# Minibinder design against MobA

The target is molybdopterin-guanine dinucleotide biosynthesis protein MobA from Corynebacterium.

Target sequence: MSFPANTSVIVLAGGKSERMGHDKAQVKVDGIRLFDATVANIPPQCEVVAVSPFELGFSPQVCESPAYGGPVAGIAAAVPKCSGALIAIMAVDAPAAPTLLAPMAKALSQHDADAVVISDGSHRNPLCSLWHAQALRQALDRLDRTRDIAAKRLLDHAKVVVLQGNGAEQDYDTPEQLRSLGRISF

Starting minibinder: MIRRFEGGDAYYAVVRDSNGRKYRLIFEVRRENGRLSAELAINAPNDEVLRLAEEEKRRILERLR

Structure prediction before any mutation:
């Protein structure tokens, strides 16, 4: 099964990191912003919609209004810009996670499911997921609100296939963790 | 996979192949001693897209000059 070209990828690139003290999306590893490293791991034929309150120099870019509404609000703001039959949710916290898109698409095609979600062995990560576009819209429509909602709420009534990650799903929340990838700077 | 940057910034461009399919490309744009350069920062998925990237490099340099 080849990777479906009709996929839109939402890249969540907003939010403050208390441990970083800075906008994480703009932290550089080996001279490359985390945002850029994340996008580079997305197949170039996929449409990308960036979500951030900070100017990234990327188009299209959206943000929930008012800013800092949490990841579900960001996803809801991005979905109208997505034209793909599939919509992936990715975050700059896990810049290698987009390399999992091909196996996620395969798993989604092999099951009668709304979405595939990656697990790190302990927890499912709703922010590392691939959805049929209509199913994601329905999941958002079931919510009374999108602000300050835990991302796991997207999964509450969805038929979900869980796929075990291979390590690419590793997220990086601290300067020490990021230094394992290379030299960090701002 | 993106290569290490040597002091430049990411610049995004979209190219269309002969079948109308769109590809997002990432260039590293650098200014050294007043000279502007742009180099593809990712692997092109095929030779046609690589050729389109070389054409796009020229447009980027003209636009940013």
């Amino acid at each position: 099964m080849s990777f479906p070209a009709n996929t839109s990828v939402i890249v969540l690139a907003g939010g403050k990191s208390e441990r970083m003290g800075h906008d994480k999306a703009q932290v550089k590893v080996d001279g490359i912003r985390l945002f850029d490293a994340t996008v580079a791991n997305i197949p170039p034929q996929c449409e990308v919609v960036a979500v951030s309150p900070f100017e990234l120099g990327f188009s299209p870019q959206v943000c929930e209004s008012p800013a800092y509404g949490g990841p579900v609000a960001g996803i809801a703001a991005a979905v109208p810009k997505c034209s793909g039959a599939l919509i992936a949710i990715m975050a700059v916290d896990a810049p290698a996670a987009p390399t999992l898109l091909a196996p996620m698409a395969k798993a989604l095609s092999q099951h009668d499911a709304d979405a595939v979600v990656i697990s790190d062995g302990s927890h499912r990560n709703p922010l590392c997921s691939l959805w049929h576009a209509q199913a994601l819209r329905q999941a958002l429509d079931r919510l009374d609100r999108t602000r300050d909602i835990a991302a796991k709420r997207l999964l509450d009534h969805a038929k979900v296939v869980v796929l075990q990650g291979n390590g690419a799903e590793q997220d990086y929340d601290t300067p020490e963790q990021l230094r394992s990838l290379g030299r960090i700077s701002f | 996979m993106i290569r290490r940057f040597e002091g430049g910034d990411a610049y995004y461009a979209v190219v269309r192949d002969s079948n109308g399919r769109k590809y997002r490309l990432i260039f590293e744009v650098r200014r050294e001693n007043g000279r502007l350069s742009a180099e593809l920062a990712i692997n092109a998925p095929n030779d046609e897209v690589l050729r389109l990237a070389e054409e796009e490099k020229r447009r980027i340099l003209e636009r940013l000059r």

All structures and binding outcomes here are computational predictions, not measurements.

## Round 1: I42Q

The starting design is the first template. Its loop residue I42 only grazes target A40. With I42Q under evaluation, the result is a looser predicted binder than the template.

The glutamine brushes target A40, I42 and P44, and binder L25 reaches P44. Binder F5, however, loses its backbone hydrogen bond to target D30 and its packing on G31. A polar amide probably gains little beside these nonpolar residues.

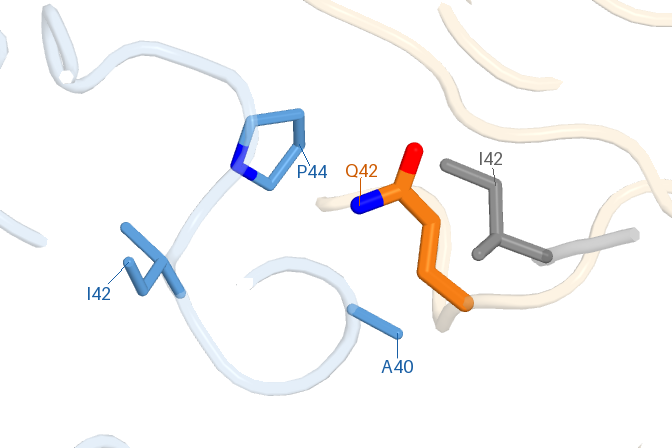
I42Q beside target A40, I42 and P44, with the old side chain in gray, the new one in orange and target residues in blue. Only one of the repeated predictions is pictured each time, with dashes for its possible hydrogen bonds; the discussion ignores those that don't recur across predictions.

## Round 2: I2V/K22L

Binder I2, in the N-terminal loop, packs against target I32 and A40, while K22 on strand 2 skims P44 and Q45. If we introduce I2V/K22L, we see much looser predicted binding.

No reliable pose emerges. Valine shortens a hydrophobic contact and leucine removes a charge, but their effects cannot be separated.

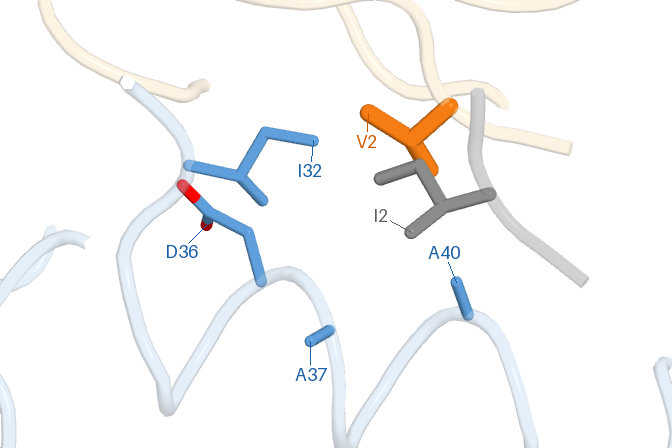
I2V with target I32, D36, A37 and A40.

## Round 3: I2F

This edit puts an aromatic ring where binder I2 meets target I32 and A40. The predicted consequence of I2F is weakened binding.

The phenylalanine lies against target A37 and P95 instead, and binder F5 loses its hold on D30 and G31. The ring may be too bulky for the isoleucine's spot.

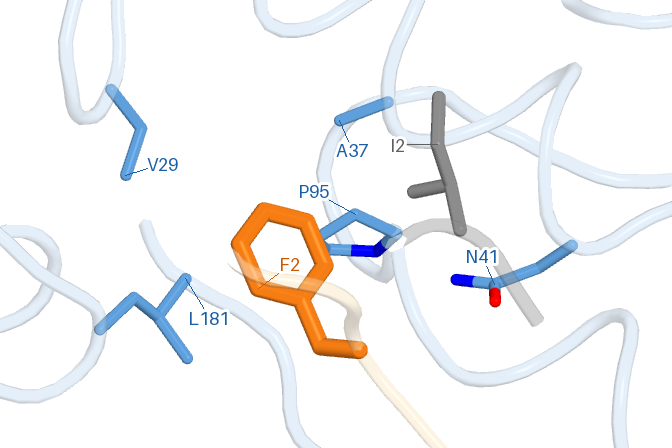
I2F near target A37, N41 and P95, with the old binder laid onto the new pose.

## Round 4: F5R/R24V

Binder F5, in the N-terminal loop, packs on target G31 and I32 and shares a backbone hydrogen bond with D30. Binder R24, on strand 2, hydrogen-bonds to the backbone of target V39, I42 and C46, rests on V39 and F58, and pairs backbone to backbone with P44. When F5R/R24V is modeled, the complex is strongly destabilized.

The variant has no dependable pose. Valine cannot supply arginine's side-chain hydrogen bonds, and position 5 brings a charge to a nonpolar contact. Either could be responsible.

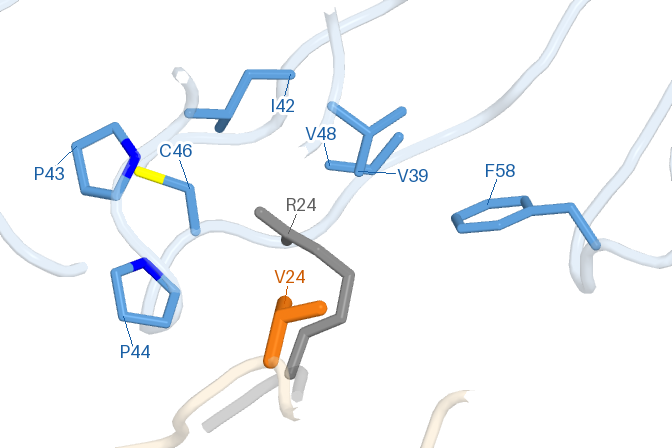
R24V near target V39, I42, P44 and C46, with the variant laid onto the template's pose.

## Round 5: F5H

Here only binder F5 changes, the residue covering target G31 and I32. Evaluating F5H gives a far looser predicted binder than the template.

The binder cannot be placed with confidence. Histidine keeps a ring but is smaller and more polar, which suggests that target I32 needs a sizable hydrophobic partner.

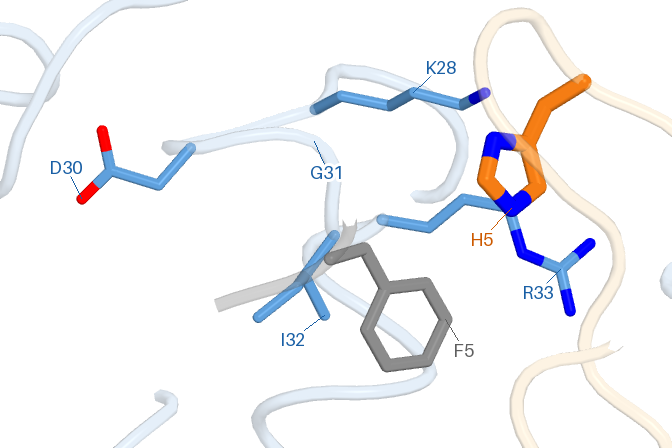
F5H near target D30, G31 and I32, with the variant laid onto the template's pose.

## Round 6: I2L/P45A

Binder I2 touches target I32 and A40, and binder loop residue P45 rests on target P44. If we introduce I2L/P45A, we can expect much looser binding.

Leucine keeps the isoleucine's partners, but alanine makes no lasting contact, and binder F5 lets go of target D30 and G31. Lost packing on P44 is a plausible cause, though the altered branching at position 2 may also matter.

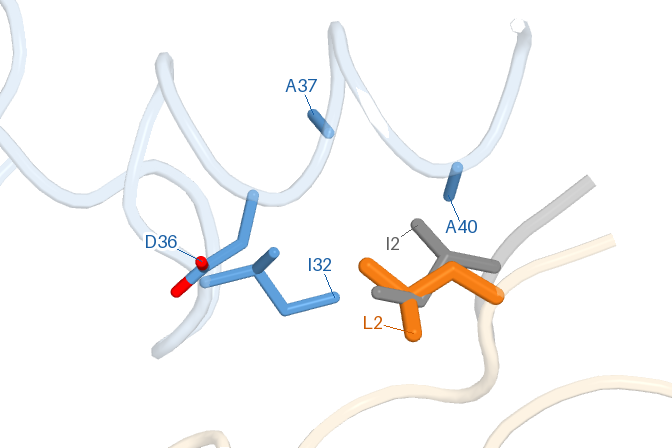
I2L with target I32, D36, A37 and A40.

## Round 7: F5T/R24V

These edits place small, branched side chains where binder F5 covers target I32 and binder R24 bonds to the backbone around target I42. The computed consequence of F5T/R24V is greatly weakened binding.

Again no credible pose appears. Threonine offers little hydrophobic surface and valine has no side-chain donor, so both edits probably remove something useful.

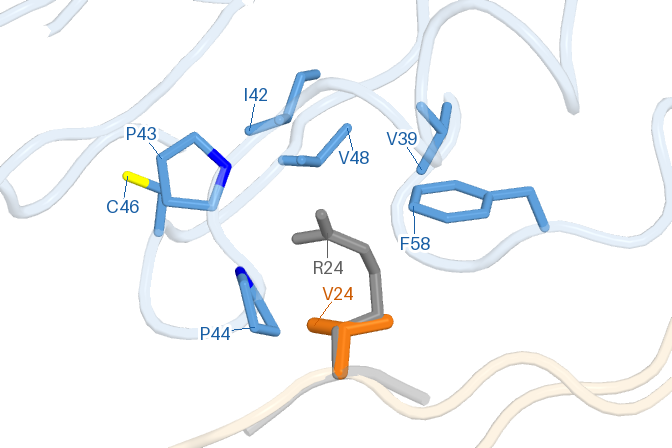
R24V near target I42, P43, C46 and F58, with the variant laid onto the template's pose.

## Round 8: Y23L

Binder Y23, on strand 2, lies against target P44 and Q45. When Y23L is modeled, the complex is heavily destabilized.

Leucine touches the same residues, but the binder's N-terminal loop rearranges. R4 stops packing on target D30 and bonds to the L181 backbone. F5 leaves D30 and G31 and gains A40, while G7 takes over the backbone bond to D30. Flat aromatic rings stack well on proline, which leucine probably cannot reproduce.

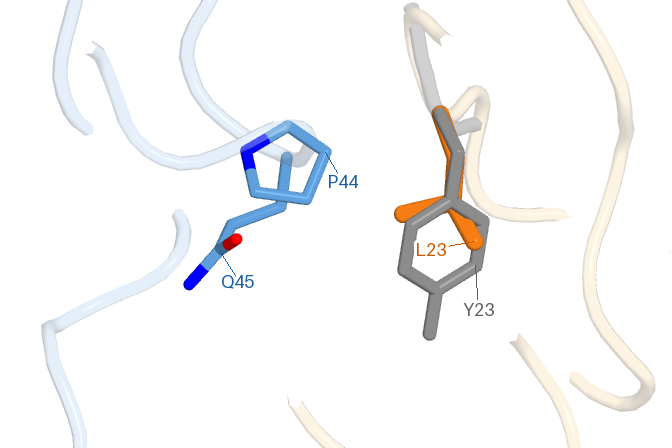
Y23L against target P44 and Q45.

## Round 9: R4Y/I42M

Binder loop residue R4 packs on target D30 and forms a salt bridge with it, while binder I42 lightly touches target A40. Evaluation of R4Y/I42M yields a much looser predicted binder than the template.

No trustworthy pose is found. Tyrosine cannot balance the aspartate's charge, but methionine may share the blame.

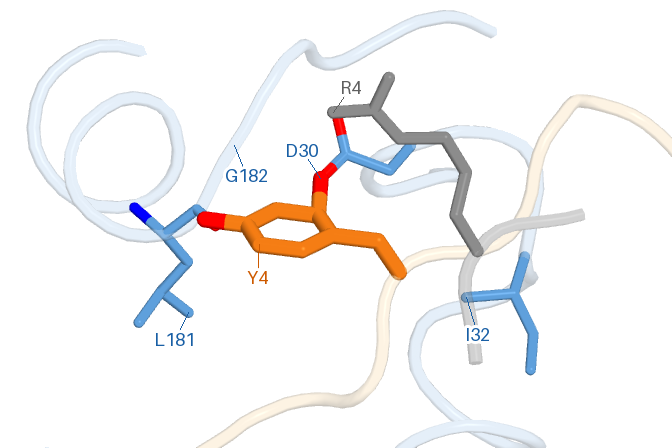
R4Y with target D30, I32 and L181.

## Round 10: D9W/P45I

Binder D9, on strand 1, grazes target K28, and binder P45 sits on target P44. If we introduce D9W/P45I, predicted binding holds about steady.

Tryptophan finds no consistent partner, while isoleucine keeps the packing on target P44. Binder R4 loses its salt bridge to D30 and binder I26 its contact with V39, so that salt bridge appears dispensable here. Position 45 may need nonpolar bulk more than proline itself. The template stays as it is.

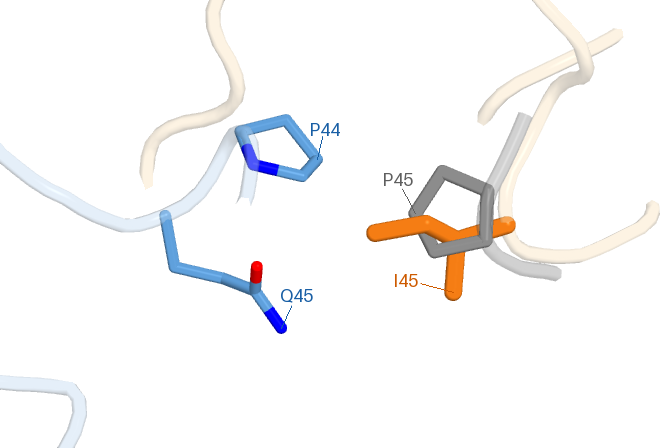
P45I beside target P44 and Q45.

## Round 11: R3W

Binder loop residue R3 makes only glancing contact with target I32. The predicted consequence of R3W is sharply weakened binding.

Tryptophan merely brushes target D36, and binder F5 loses its backbone bond to D30. These small contact changes do not explain so large a drop.

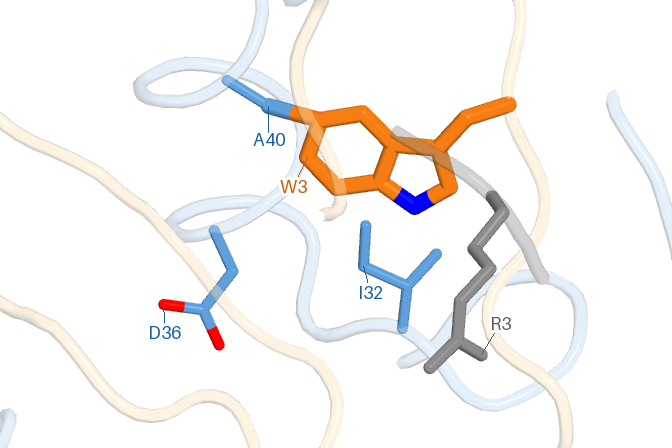
R3W near target I32, D36 and A40.

## Round 12: E28F

Binder E28, on strand 2, has no steady contact with the target. When E28F is modeled, the complex is stabilized, and this variant becomes the template.

Phenylalanine packs on target I32 and D36, and binder G8 gains a backbone hydrogen bond with G31. The edit likely helps by covering hydrophobic surface and removing a negative charge near D36. Binder R4's packing on D30 and F5's contacts with D30 and G31 disappear, so their loss alone need not weaken predicted binding.

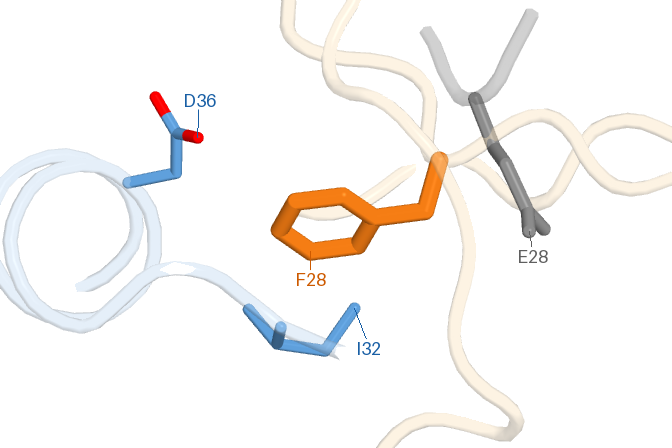
E28F against target I32 and D36.

## Round 13: Y12R/N43F

Binder Y12, on strand 1, hydrogen-bonds to target D36 and packs on D36 and F58. Binder loop residue N43 skims target P44. With Y12R/N43F under evaluation, we get a far looser predicted binder than the template.

The pose is left uncertain. Arginine could pair with D36 but may be a poor substitute for a ring against F58. The effect of N43F cannot be separated from this.

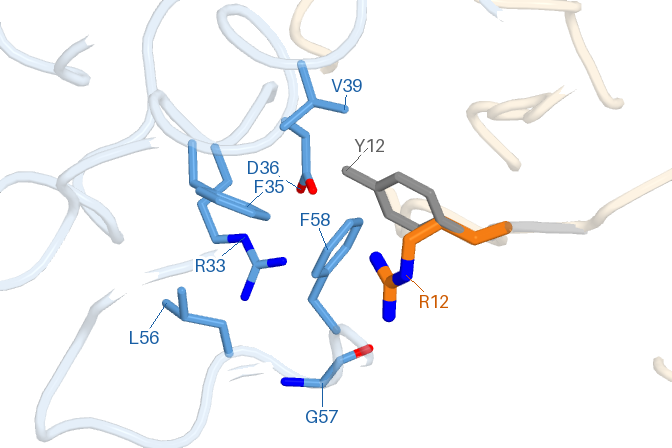
Y12R near target D36, V39 and F58, with the variant laid onto the template's pose.

## Round 14: R24M

In the current template, binder R24 packs on target V39, bonds to the backbone of I42, P43 and C46, and pairs its own backbone with P44. If we introduce R24M, the prediction is much looser binding.

No convincing pose remains. Methionine keeps much of the length but lacks the guanidinium group. Together with the valine variants, this suggests that donating hydrogen bonds to the target's backbone carbonyls is central to this position.

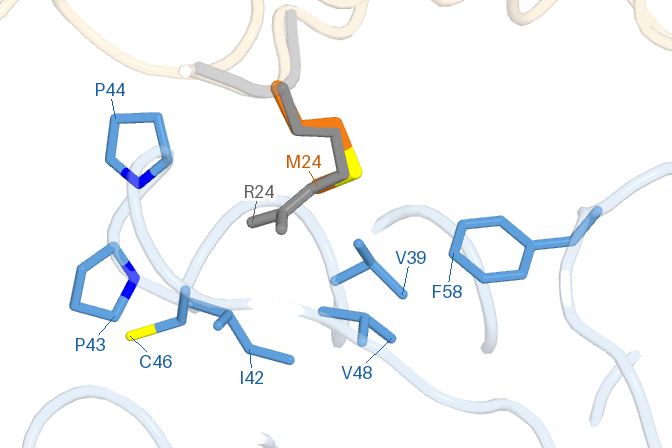
R24M near target V39, I42, P43 and C46, with the variant laid onto the template's pose.

## Round 15: A41K

Binder loop residue A41 is in faint contact with target A40. The modeled consequence of A41K is severely weakened binding.

Lysine touches A40 just as faintly, but the binder shifts. Its F5 comes off target I32, and its G8 loses the bond to G31. A long, charged side chain may be hard to accommodate here.

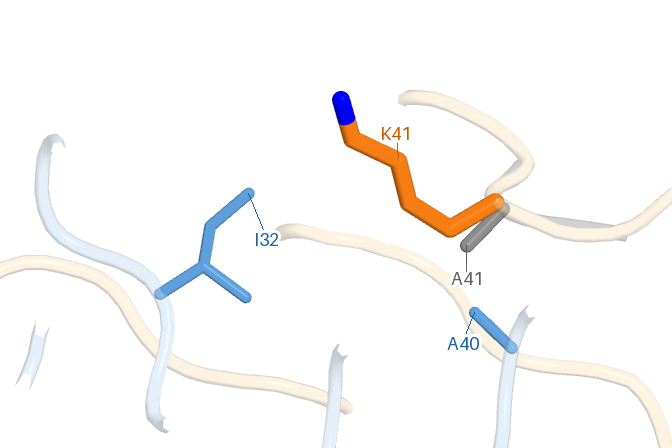
A41K with target I32 and A40.

## Round 16: A10P/I26L

Binder A10, on strand 1, packs on target D36, and binder I26, on strand 2, packs on V39 and A40. When A10P/I26L is modeled, the complex is stabilized, so both edits enter the template.

Proline stays on D36 and leucine keeps only A40. Binder Y12 now packs on target V39 and binder R24 on F58, although G8's bond to G31 is lost. The strands may settle more snugly against the target helix, but neither edit can be credited alone.

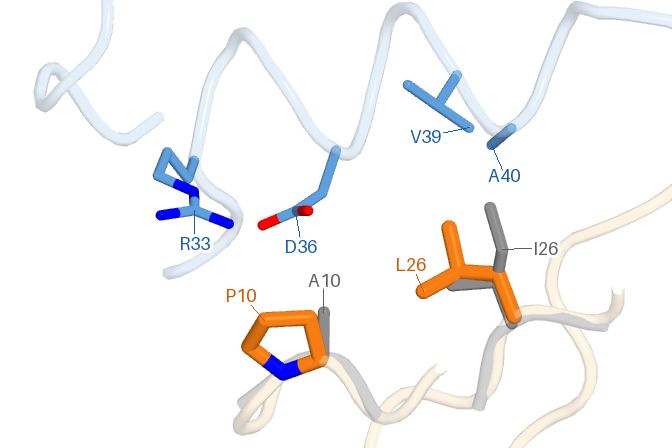
A10P/I26L against target R33, D36, V39 and A40.

## Round 17: G7M

Binder loop residue G7 lightly touches target D30 and I32. Evaluating G7M produces a much looser predicted binder than the template.

Methionine packs on target D30 and G31, so the contacts do not account for the loss. The loop may need a backbone conformation that glycine adopts more easily.

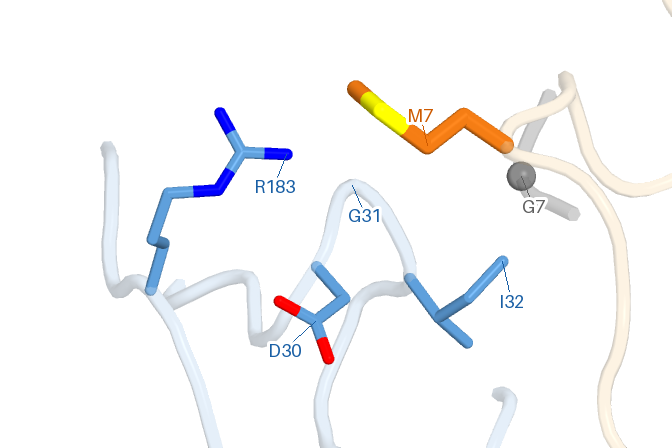
G7M near target D30, G31 and I32.

## Round 18: M1L

The binder's N-terminal M1 just reaches target A96. If we introduce M1L, we see essentially steady predicted binding, and the template is retained.

Leucine grazes target A96 and Y172. The position is probably too peripheral for a conservative swap to matter.

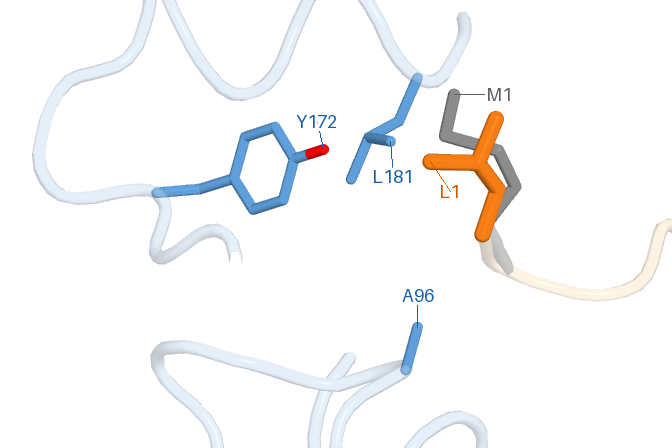
M1L near target A96, Y172 and L181.

## The final design

The best design is the round 16 template, carrying A10P/I26L/E28F. It is predicted to bind far better than the start, with a confidently modeled interface.

Final sequence: MIRRFEGGDPYYAVVRDSNGRKYRLLFFVRRENGRLSAELAINAPNDEVLRLAEEEKRRILERLR

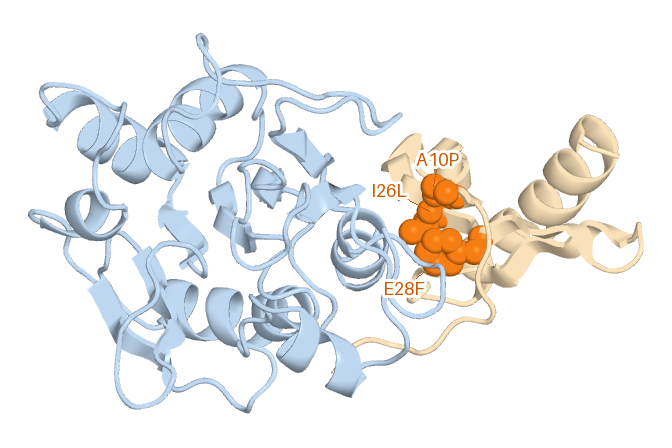
The final complex, with the target in pale blue, the binder in pale orange and side chains that differ from the start as orange spheres.

## What MobA wants from a binder

The predictions favor hydrophobic cover over target I32 and the helix face of D36, V39 and A40. Binder F5 and F28 flank I32, with F5 and L26 on A40 and F28 and P10 on D36. Binder Y12 combines a hydrogen bond to D36 with packing on V39 and F58, a role well suited to tyrosine.

At the target loop from I42 to C46, they favor arginine at binder position 24 to engage the backbone, and an aromatic ring at 23 against P44 and Q45. Nonpolar residues appear to suit binder positions 42 and 45. At the interface's edge, binder I2 ends up against target P95 and L181, while binder R4 pairs with D30 and bonds to the L181 backbone.

The predictions argue against polar residues at binder position 5, aliphatic replacements at 23 or 24, large rings at 2 or 3, and long side chains in place of G7 or A41. Extra bulk is favored at position 28, where it covers nonpolar target surface in place of an idle charge.